# Editing a minibinder against the RelE toxin

The target was the addiction module toxin RelE from Coriobacteriia.

Target sequence: MYEVVFYERANGRAPAQEFLDSLPIRLREKTLRSLMLLQELGPQLRGEETEHIRDGLFELRTKFGSDITRVFYFFFVGQKIVVTGGFIKKSQKTPRREIERALRCKRDWEEAHCEDA

Starting binder sequence: SVPEMFDKLSDEEKKIAIDSAAALVRGEESFDDAIKRVPEKVREYLEKQGKGGFYILFGQAFAQ

Structure prediction before any mutation:
Amino acid sequence: MYEVVFYERANGRAPAQEFLDSLPIRLREKTLRSLMLLQELGPQLRGEETEHIRDGLFELRTKFGSDITRVFYFFFVGQKIVVTGGFIKKSQKTPRREIERALRCKRDWEEAHCEDA
Amino acid sequence: SVPEMFDKLSDEEKKIAIDSAAALVRGEESFDDAIKRVPEKVREYLEKQGKGGFYILFGQAFAQ
């Protein structure tokens, strides 16, 4: 079984938690349920709920009404799923800026935990 | 970890922990109030994990 963990910056802030805190309650609840499905299935999660973006970065999608959350994550040693953050869809394509931000979080995590790898 | 800690709880303790996490996730309770009513077995751990620990605990309810 995999374990979901939230990436934290050096100052202790967790962008994924802040994103979840920003959501309307129903969307927050549904996004958390999607994260639990990801935790249960790990790499076996398939379908329109997830997509490999690039460089090992994945996107988890949650729909509620007309709203779509997109949560970025990657797999790490020790059966961890590291969640870097998320955003609410404002266009059909995921903005390049959001992907690059998530990849910086991934690199930061990997550098901070290189001995675990 | 949150899943391991959760598995050590009795059925009654699990219900209390889940209800506390749900209230926090829904914005019905503050973290300080939610932490006061969780079973003592898990209180110190959740204090260290912060609000994120409650978010994972809430998701754990769907694994049951």

All structures and binding outcomes described here came from computation, and none was measured at the bench.

## K51Y/I56N/G59Y

These edits fell in the binder's fifth helix. K51 lay against target Q17 and formed a salt bridge with D21, I56 rested on target V4 and F6, and G59 grazed target M36. Predicted affinity decreased sharply. The mutant could not be placed reliably, so its contacts were unknown. A lost charge pair, a polar group on a hydrophobic patch and crowding at position 59 were all plausible causes.

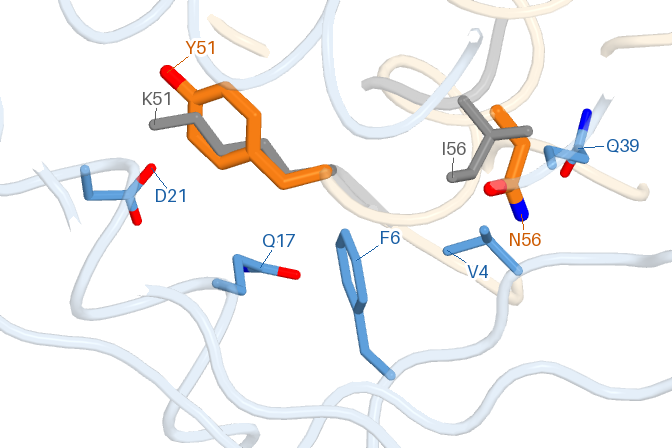
K51Y and I56N overlaid on the parent's pose near target V4, F6, Q17 and D21, with old side chains gray, new ones orange and target residues blue. In every panel, a dashed line is a polar contact in that particular model; some don't hold up in repeat predictions, and the text doesn't count them.

## R26K/Y55I/F62S

R26, in the binder's second helix, touched target I25 and paired with E29. Binder Y55 lay among target F6, Q17, L20 and L32 and hydrogen-bonded to D21, while binder F62 leaned on target R33. The mutant was far inferior by the score and had no dependable binding mode. Removing two aromatic rings probably cost packing, although no edit was isolated.

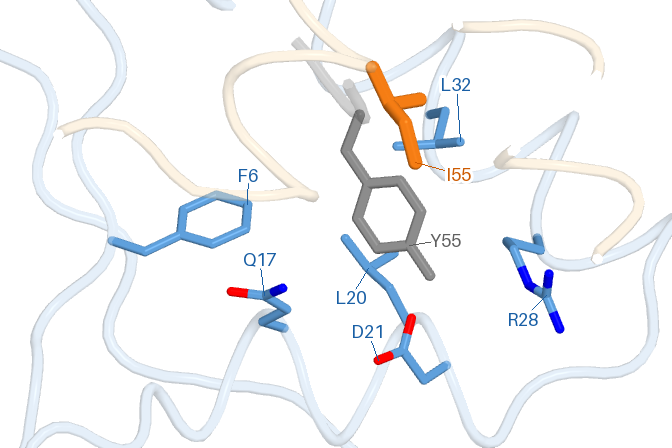
Y55I amid target F6, Q17, L20, D21, R28 and L32.

## S1V/R26K

The binder's N-terminal S1 contacted target E3, and R26 held its salt bridge to target E29. Predicted affinity decreased, and the pose was uncertain. Lysine keeps arginine's charge but has less reach and fewer hydrogen-bond donors, which may have mattered, though S1V could also have been responsible.

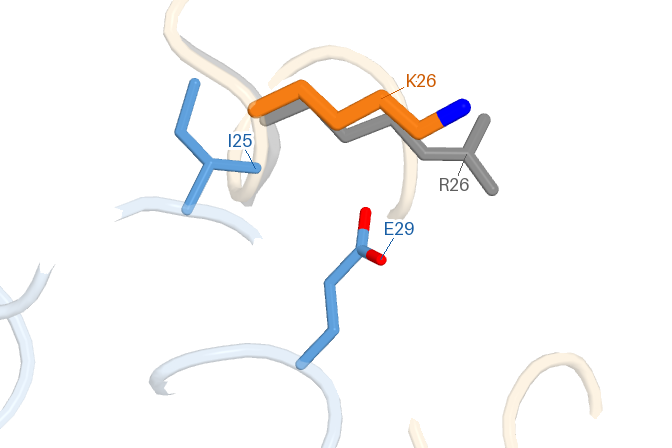
R26K overlaid on the parent's pose beside target I25 and E29.

## G59W

Binder G59, in marginal contact with target M36, received the largest side chain. The modelled interface deteriorated severely, leaving no trustworthy pose. The helix probably ran too close to the target here to accommodate an indole ring.

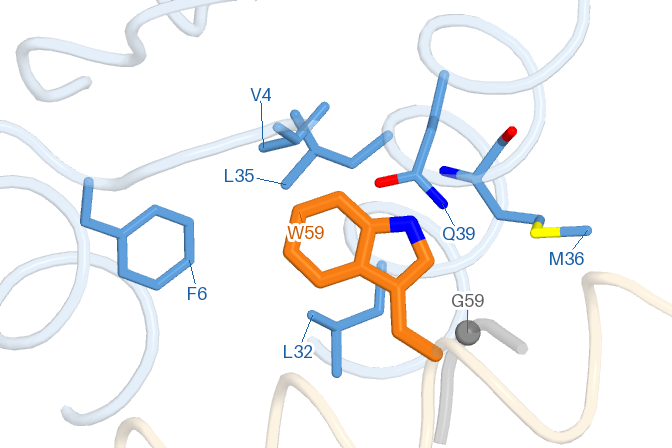
G59W with target V4, F6, L32, L35, M36 and Q39.

## F62L

Near the binder's C-terminus, the F62 ring that lay against target R33 became a smaller aliphatic group. Predicted affinity increased, and this mutant became the parent sequence. L62 kept the contact with target R33, added a backbone hydrogen bond to it and reached E29, while binder F58 lost target L32. Leucine may have fitted more easily against the aliphatic stems of those charged residues.

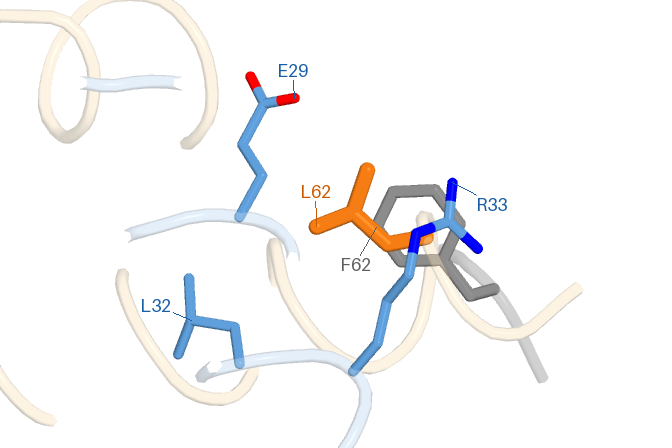
F62L near target E29, L32 and R33, with the old binder overlaid on the new pose.

## K51M/Y55S/F58Y

Binder K51 and Y55 both engaged target Q17 and D21, with the tyrosine also touching target F6, L20, R28 and L32. Binder F58 sat against target E29. By the score, the mutant was inferior to the parent sequence. M51 kept target Q17 but lost the salt bridge, S55 made only a hydrogen bond to Q17, and binder I56 lost target F6. A new hydrogen bond from Y58 to target E29 apparently could not repay those losses.

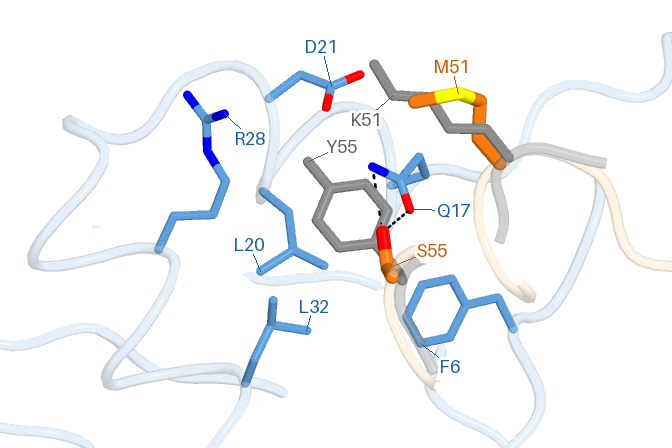
Y55S and K51M with target F6, Q17, L20, D21, R28 and L32.

## G27E/G52Q

Two binder glycines acquired side chains. G27, in a loop, had no lasting target contact, and G52, in the fifth helix, made a backbone hydrogen bond to target Q17. The modelled interface improved greatly, and both edits were carried forward.

E27 formed a salt bridge with target R28, while Q52 lay on target F6 and hydrogen-bonded to E8. Binder V25 gained packing against target R28 and L32, as did binder Q60 against target M36, although binder Y55 and I56 gave up some contacts. Either new side chain could have driven the gain, and replacing a helical glycine may also have steadied the helix.

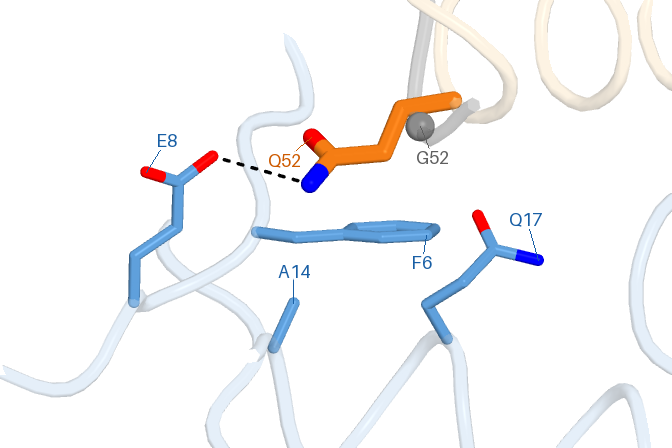
G52Q beside target F6, E8, A14 and Q17.

## Q52D/F58M

Binder Q52 spanned target F6 and E8, and F58 contacted target E29. Predicted affinity decreased steeply, and no reliable pose emerged. Aspartate would have put a negative charge near target E8 in place of a hydrogen-bond donor, a likely penalty, but its effect could not be separated from the loss of the F58 ring.

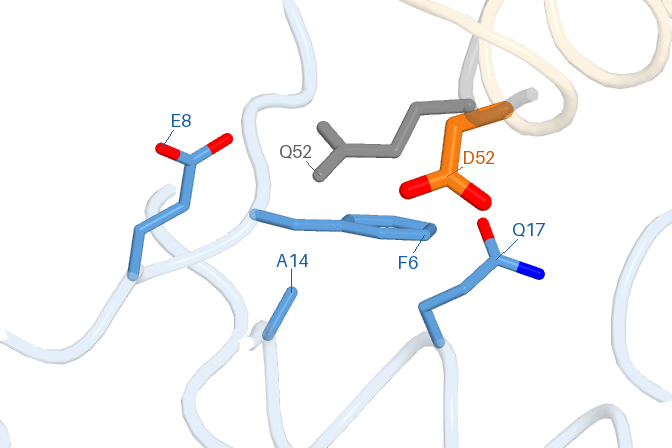
Q52D overlaid on the parent's pose near target F6, E8, A14 and Q17.

## P3A/Q60L/A63V

P3, in the binder's first helix, brushed target Q39. In the fifth helix, Q60 touched target M36 and A63 touched target L37. This mutant was superior by the score and became the parent sequence. A3 remained peripheral, L60 lay on target M36, and V63 covered both M36 and L37. A better hydrophobic match was the likely reason, and the gain came even though binder L62 lost its contact with target E29 and its hydrogen bond to R33.

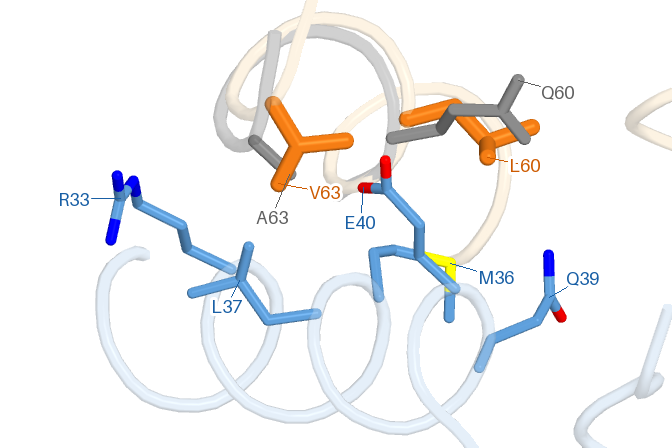
A63V and Q60L with target R33, M36, L37, Q39 and E40.

## F54M/I56M/V63F

Binder F54 had no persistent partner on the target, I56 sat on target V4, F6 and M36, and V63 covered target M36 and L37. The modelled interface deteriorated. M54 stayed out of contact, M56 lost target F6, and F63 extended to target E40. Flexible methionine may have filled the hydrophobic patch less well than isoleucine, though the other edits could have contributed.

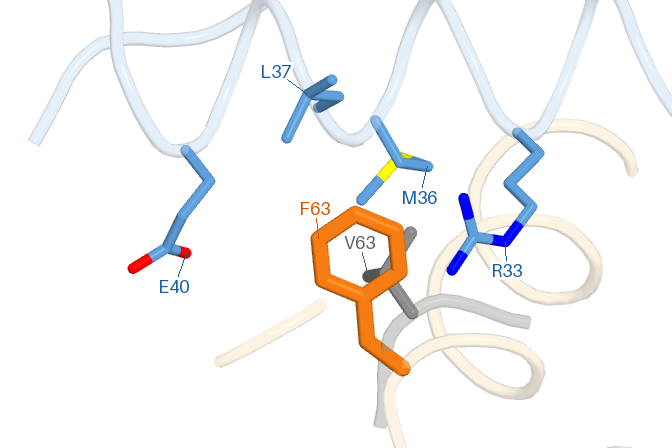
V63F beside target R33, M36, L37 and E40.

## V2L

V2, in the binder's first helix, made no sustained contact with the target. Lengthening it to leucine decreased predicted affinity. L2 did not engage the target either, so the contacts offered no explanation.

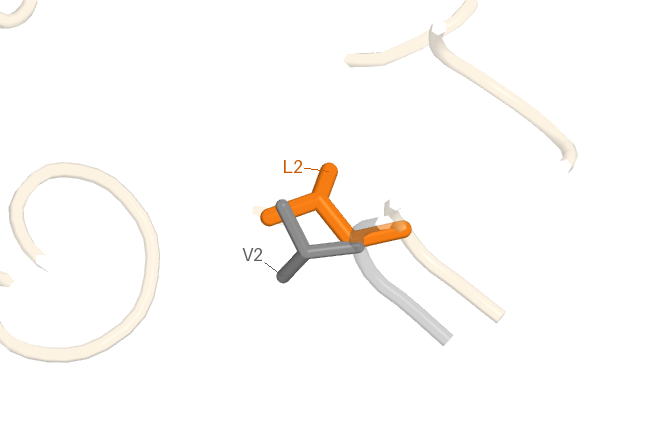
V2L, with no target residue close enough to be drawn.

## Q49R/I56M/V63F

Q49, in the binder's fourth helix, had no regular target contact, whereas I56 met target V4, F6 and M36, and V63 met M36 and L37. The combination was inferior by the score. R49 formed a salt bridge with target E3 and bonded to the V4 backbone, and binder Y45 and L62 gained hydrogen bonds too. M56 traded target F6 for L35, and F63 again reached target E40. The added polar contacts seemingly failed to offset the I56M/V63F pair.

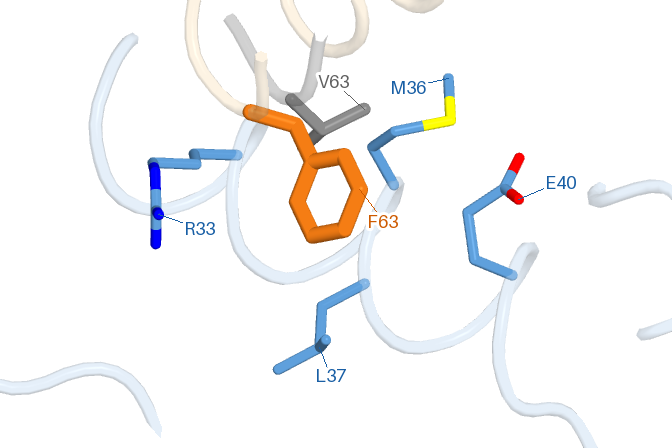
V63F among target R33, M36, L37 and E40.

## G59A

This edit added a methyl group to binder G59, which only skimmed target L32 and M36. Predicted affinity decreased markedly. A59 rested against both residues, and binder F58 regained target L32, so the contacts alone did not explain the loss. Taken with G59W, the result suggested that even a small side chain disturbed the close seating of the helix.

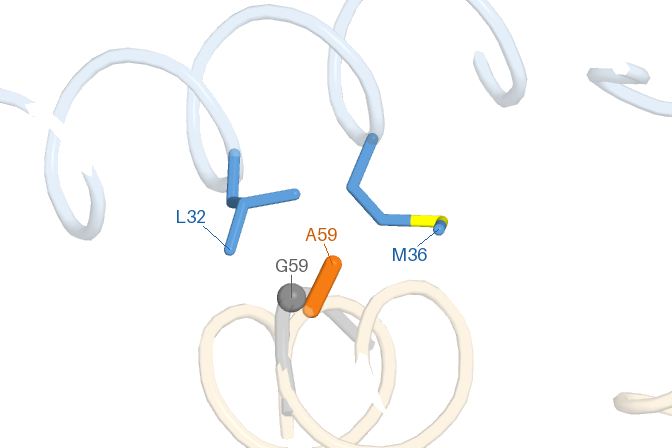
G59A facing target L32 and M36.

## Q52K/G59A/L62Y

Binder Q52 engaged target F6, E8 and Q17, G59 lay near target L32 and M36, and L62 touched target R33. The modelled interface deteriorated badly. K52 made a salt bridge with target E8 and Y62 reached target M36, but binder I56 and L60 lost M36, and V63 lost target L37. Binder R26 also came close to the like-charged target R33. G59A had been very costly alone and could have accounted for much of this.

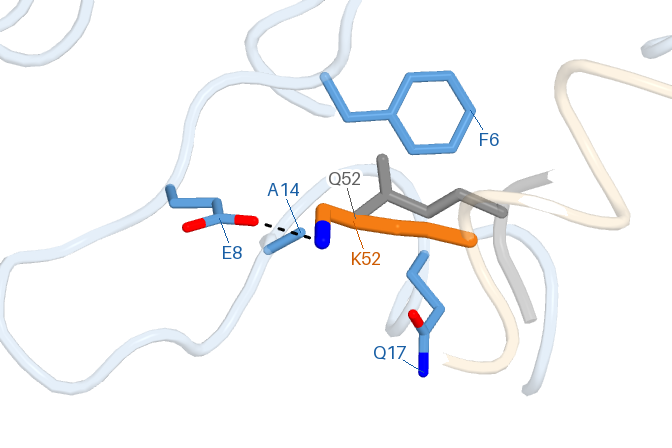
Q52K near target F6, E8, A14 and Q17.

## L60V

Binder L60, which lay on target M36, was shortened to valine. The score placed this mutant as inferior to the parent sequence. V60 made only glancing contact with target M36 and Q39. The position probably needed leucine's reach, and β-branched valine is also less favorable in a helix.

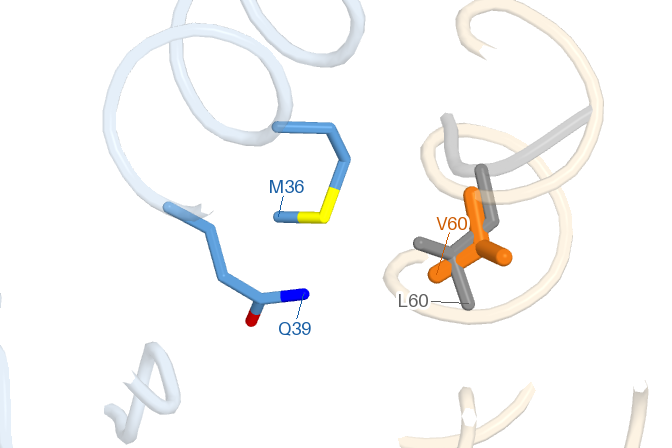
L60V beside target M36 and Q39.

## E27K/Q52R/L62Y

Binder E27 paired with target R28, Q52 contacted target F6, E8 and Q17, and L62 leaned on target R33. A large decrease in predicted affinity followed. K27 bonded to the backbone of target D21 but sat near the positive R28. R52 formed a salt bridge with target E8, Y62 stayed on target R33, and binder V63 lost target L37. Charge reversal at position 27 was a likely contributor, though it was not tested alone.

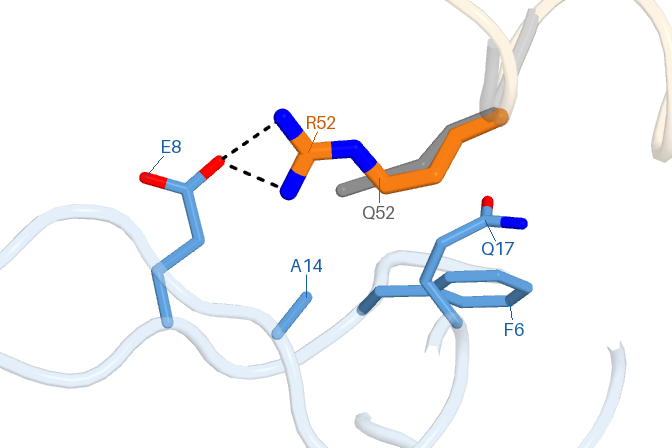
Q52R with target F6, E8, A14 and Q17.

## V2L/V63F

Binder V2 had no stable target contact, while V63 covered target M36 and L37. The mutant was far inferior by the score. L2 remained unengaged and F63 kept both partners, so no lost contact explained it. Because V2L alone had cost less, phenylalanine probably added a penalty, perhaps through its bulk.

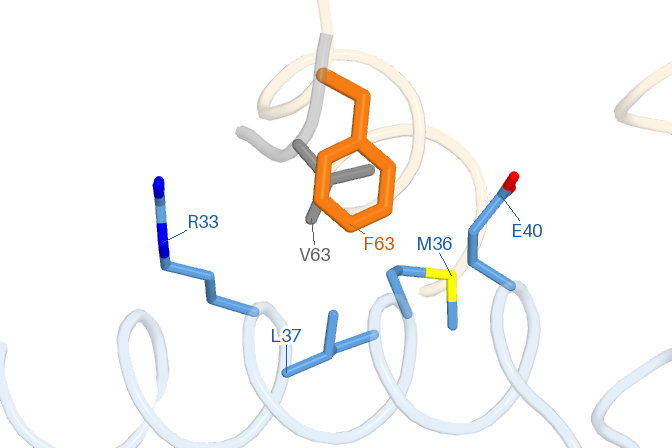
V63F near target R33, M36, L37 and E40.

## R26K/L60M/L62F

Binder R26 touched target I25 and paired with E29, L60 sat on target M36, and L62 lay against target R33. The modelled interface deteriorated greatly. K26 touched target I25 and E29 without the salt bridge, M60 scarcely reached target M36, and F62 stayed on R33, while binder V63 lost target L37. Weaker charge pairing and looser hydrophobic packing may both have contributed.

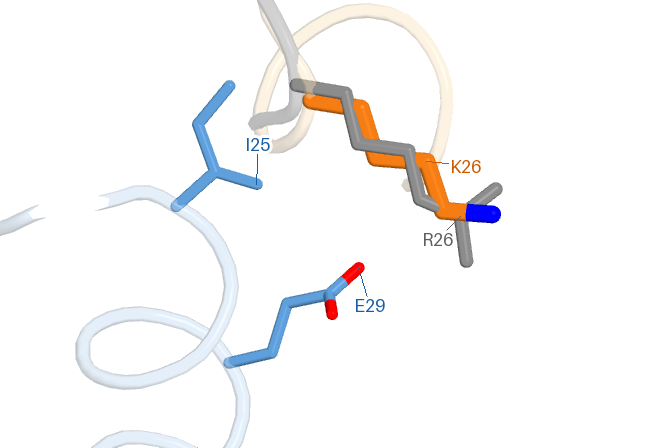
R26K beside target I25 and E29.

## P3A/G27E/G52Q/Q60L/F62L/A63V

The best design overall carried these six edits. It was far superior to the starting binder by the score, and its interface was predicted with confidence.

Final binder sequence: SVAEMFDKLSDEEKKIAIDSAAALVREEESFDDAIKRVPEKVREYLEKQGKQGFYILFGLALVQ

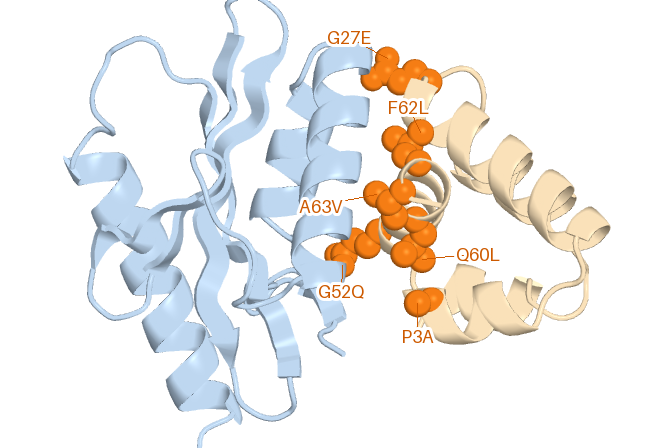
The final complex, with the target pale blue, the binder pale orange and the side chains that differ from the start as orange spheres.

## What this target wants from a binder

The predictions favored a helix laid closely along the target's hydrophobic surface. Binder Y55 supplied a large ring against target L20 and L32 and a hydrogen bond to D21, and I56 covered target V4, F6 and M36. Glycine was preferred at binder position 59, followed by moderately sized aliphatic residues: L60 on target M36, L62 on target R33, and V63 across target M36 and L37. Binder V25 added packing on target R28 and L32, and F58 on target E29.

Around that core, the predictions favored complementary charges, pairing binder R26, E27 and K51 with target E29, R28 and D21, respectively. Neutral glutamine at binder position 52 suited target F6 and E8.

The clearest things to avoid in the binder, each shown by a single edit, were a side chain at position 59, valine at 60 and, for unexplained reasons, leucine at 2. Leucine was also preferred to phenylalanine at 62. Combined edits argued more tentatively against lysine at 26 or 27, a charge at 52, replacing K51, Y55 or I56, and phenylalanine at 63. Extra contacts alone did not ensure higher predicted affinity, which seemed to depend more on preserving the close fit of the helix.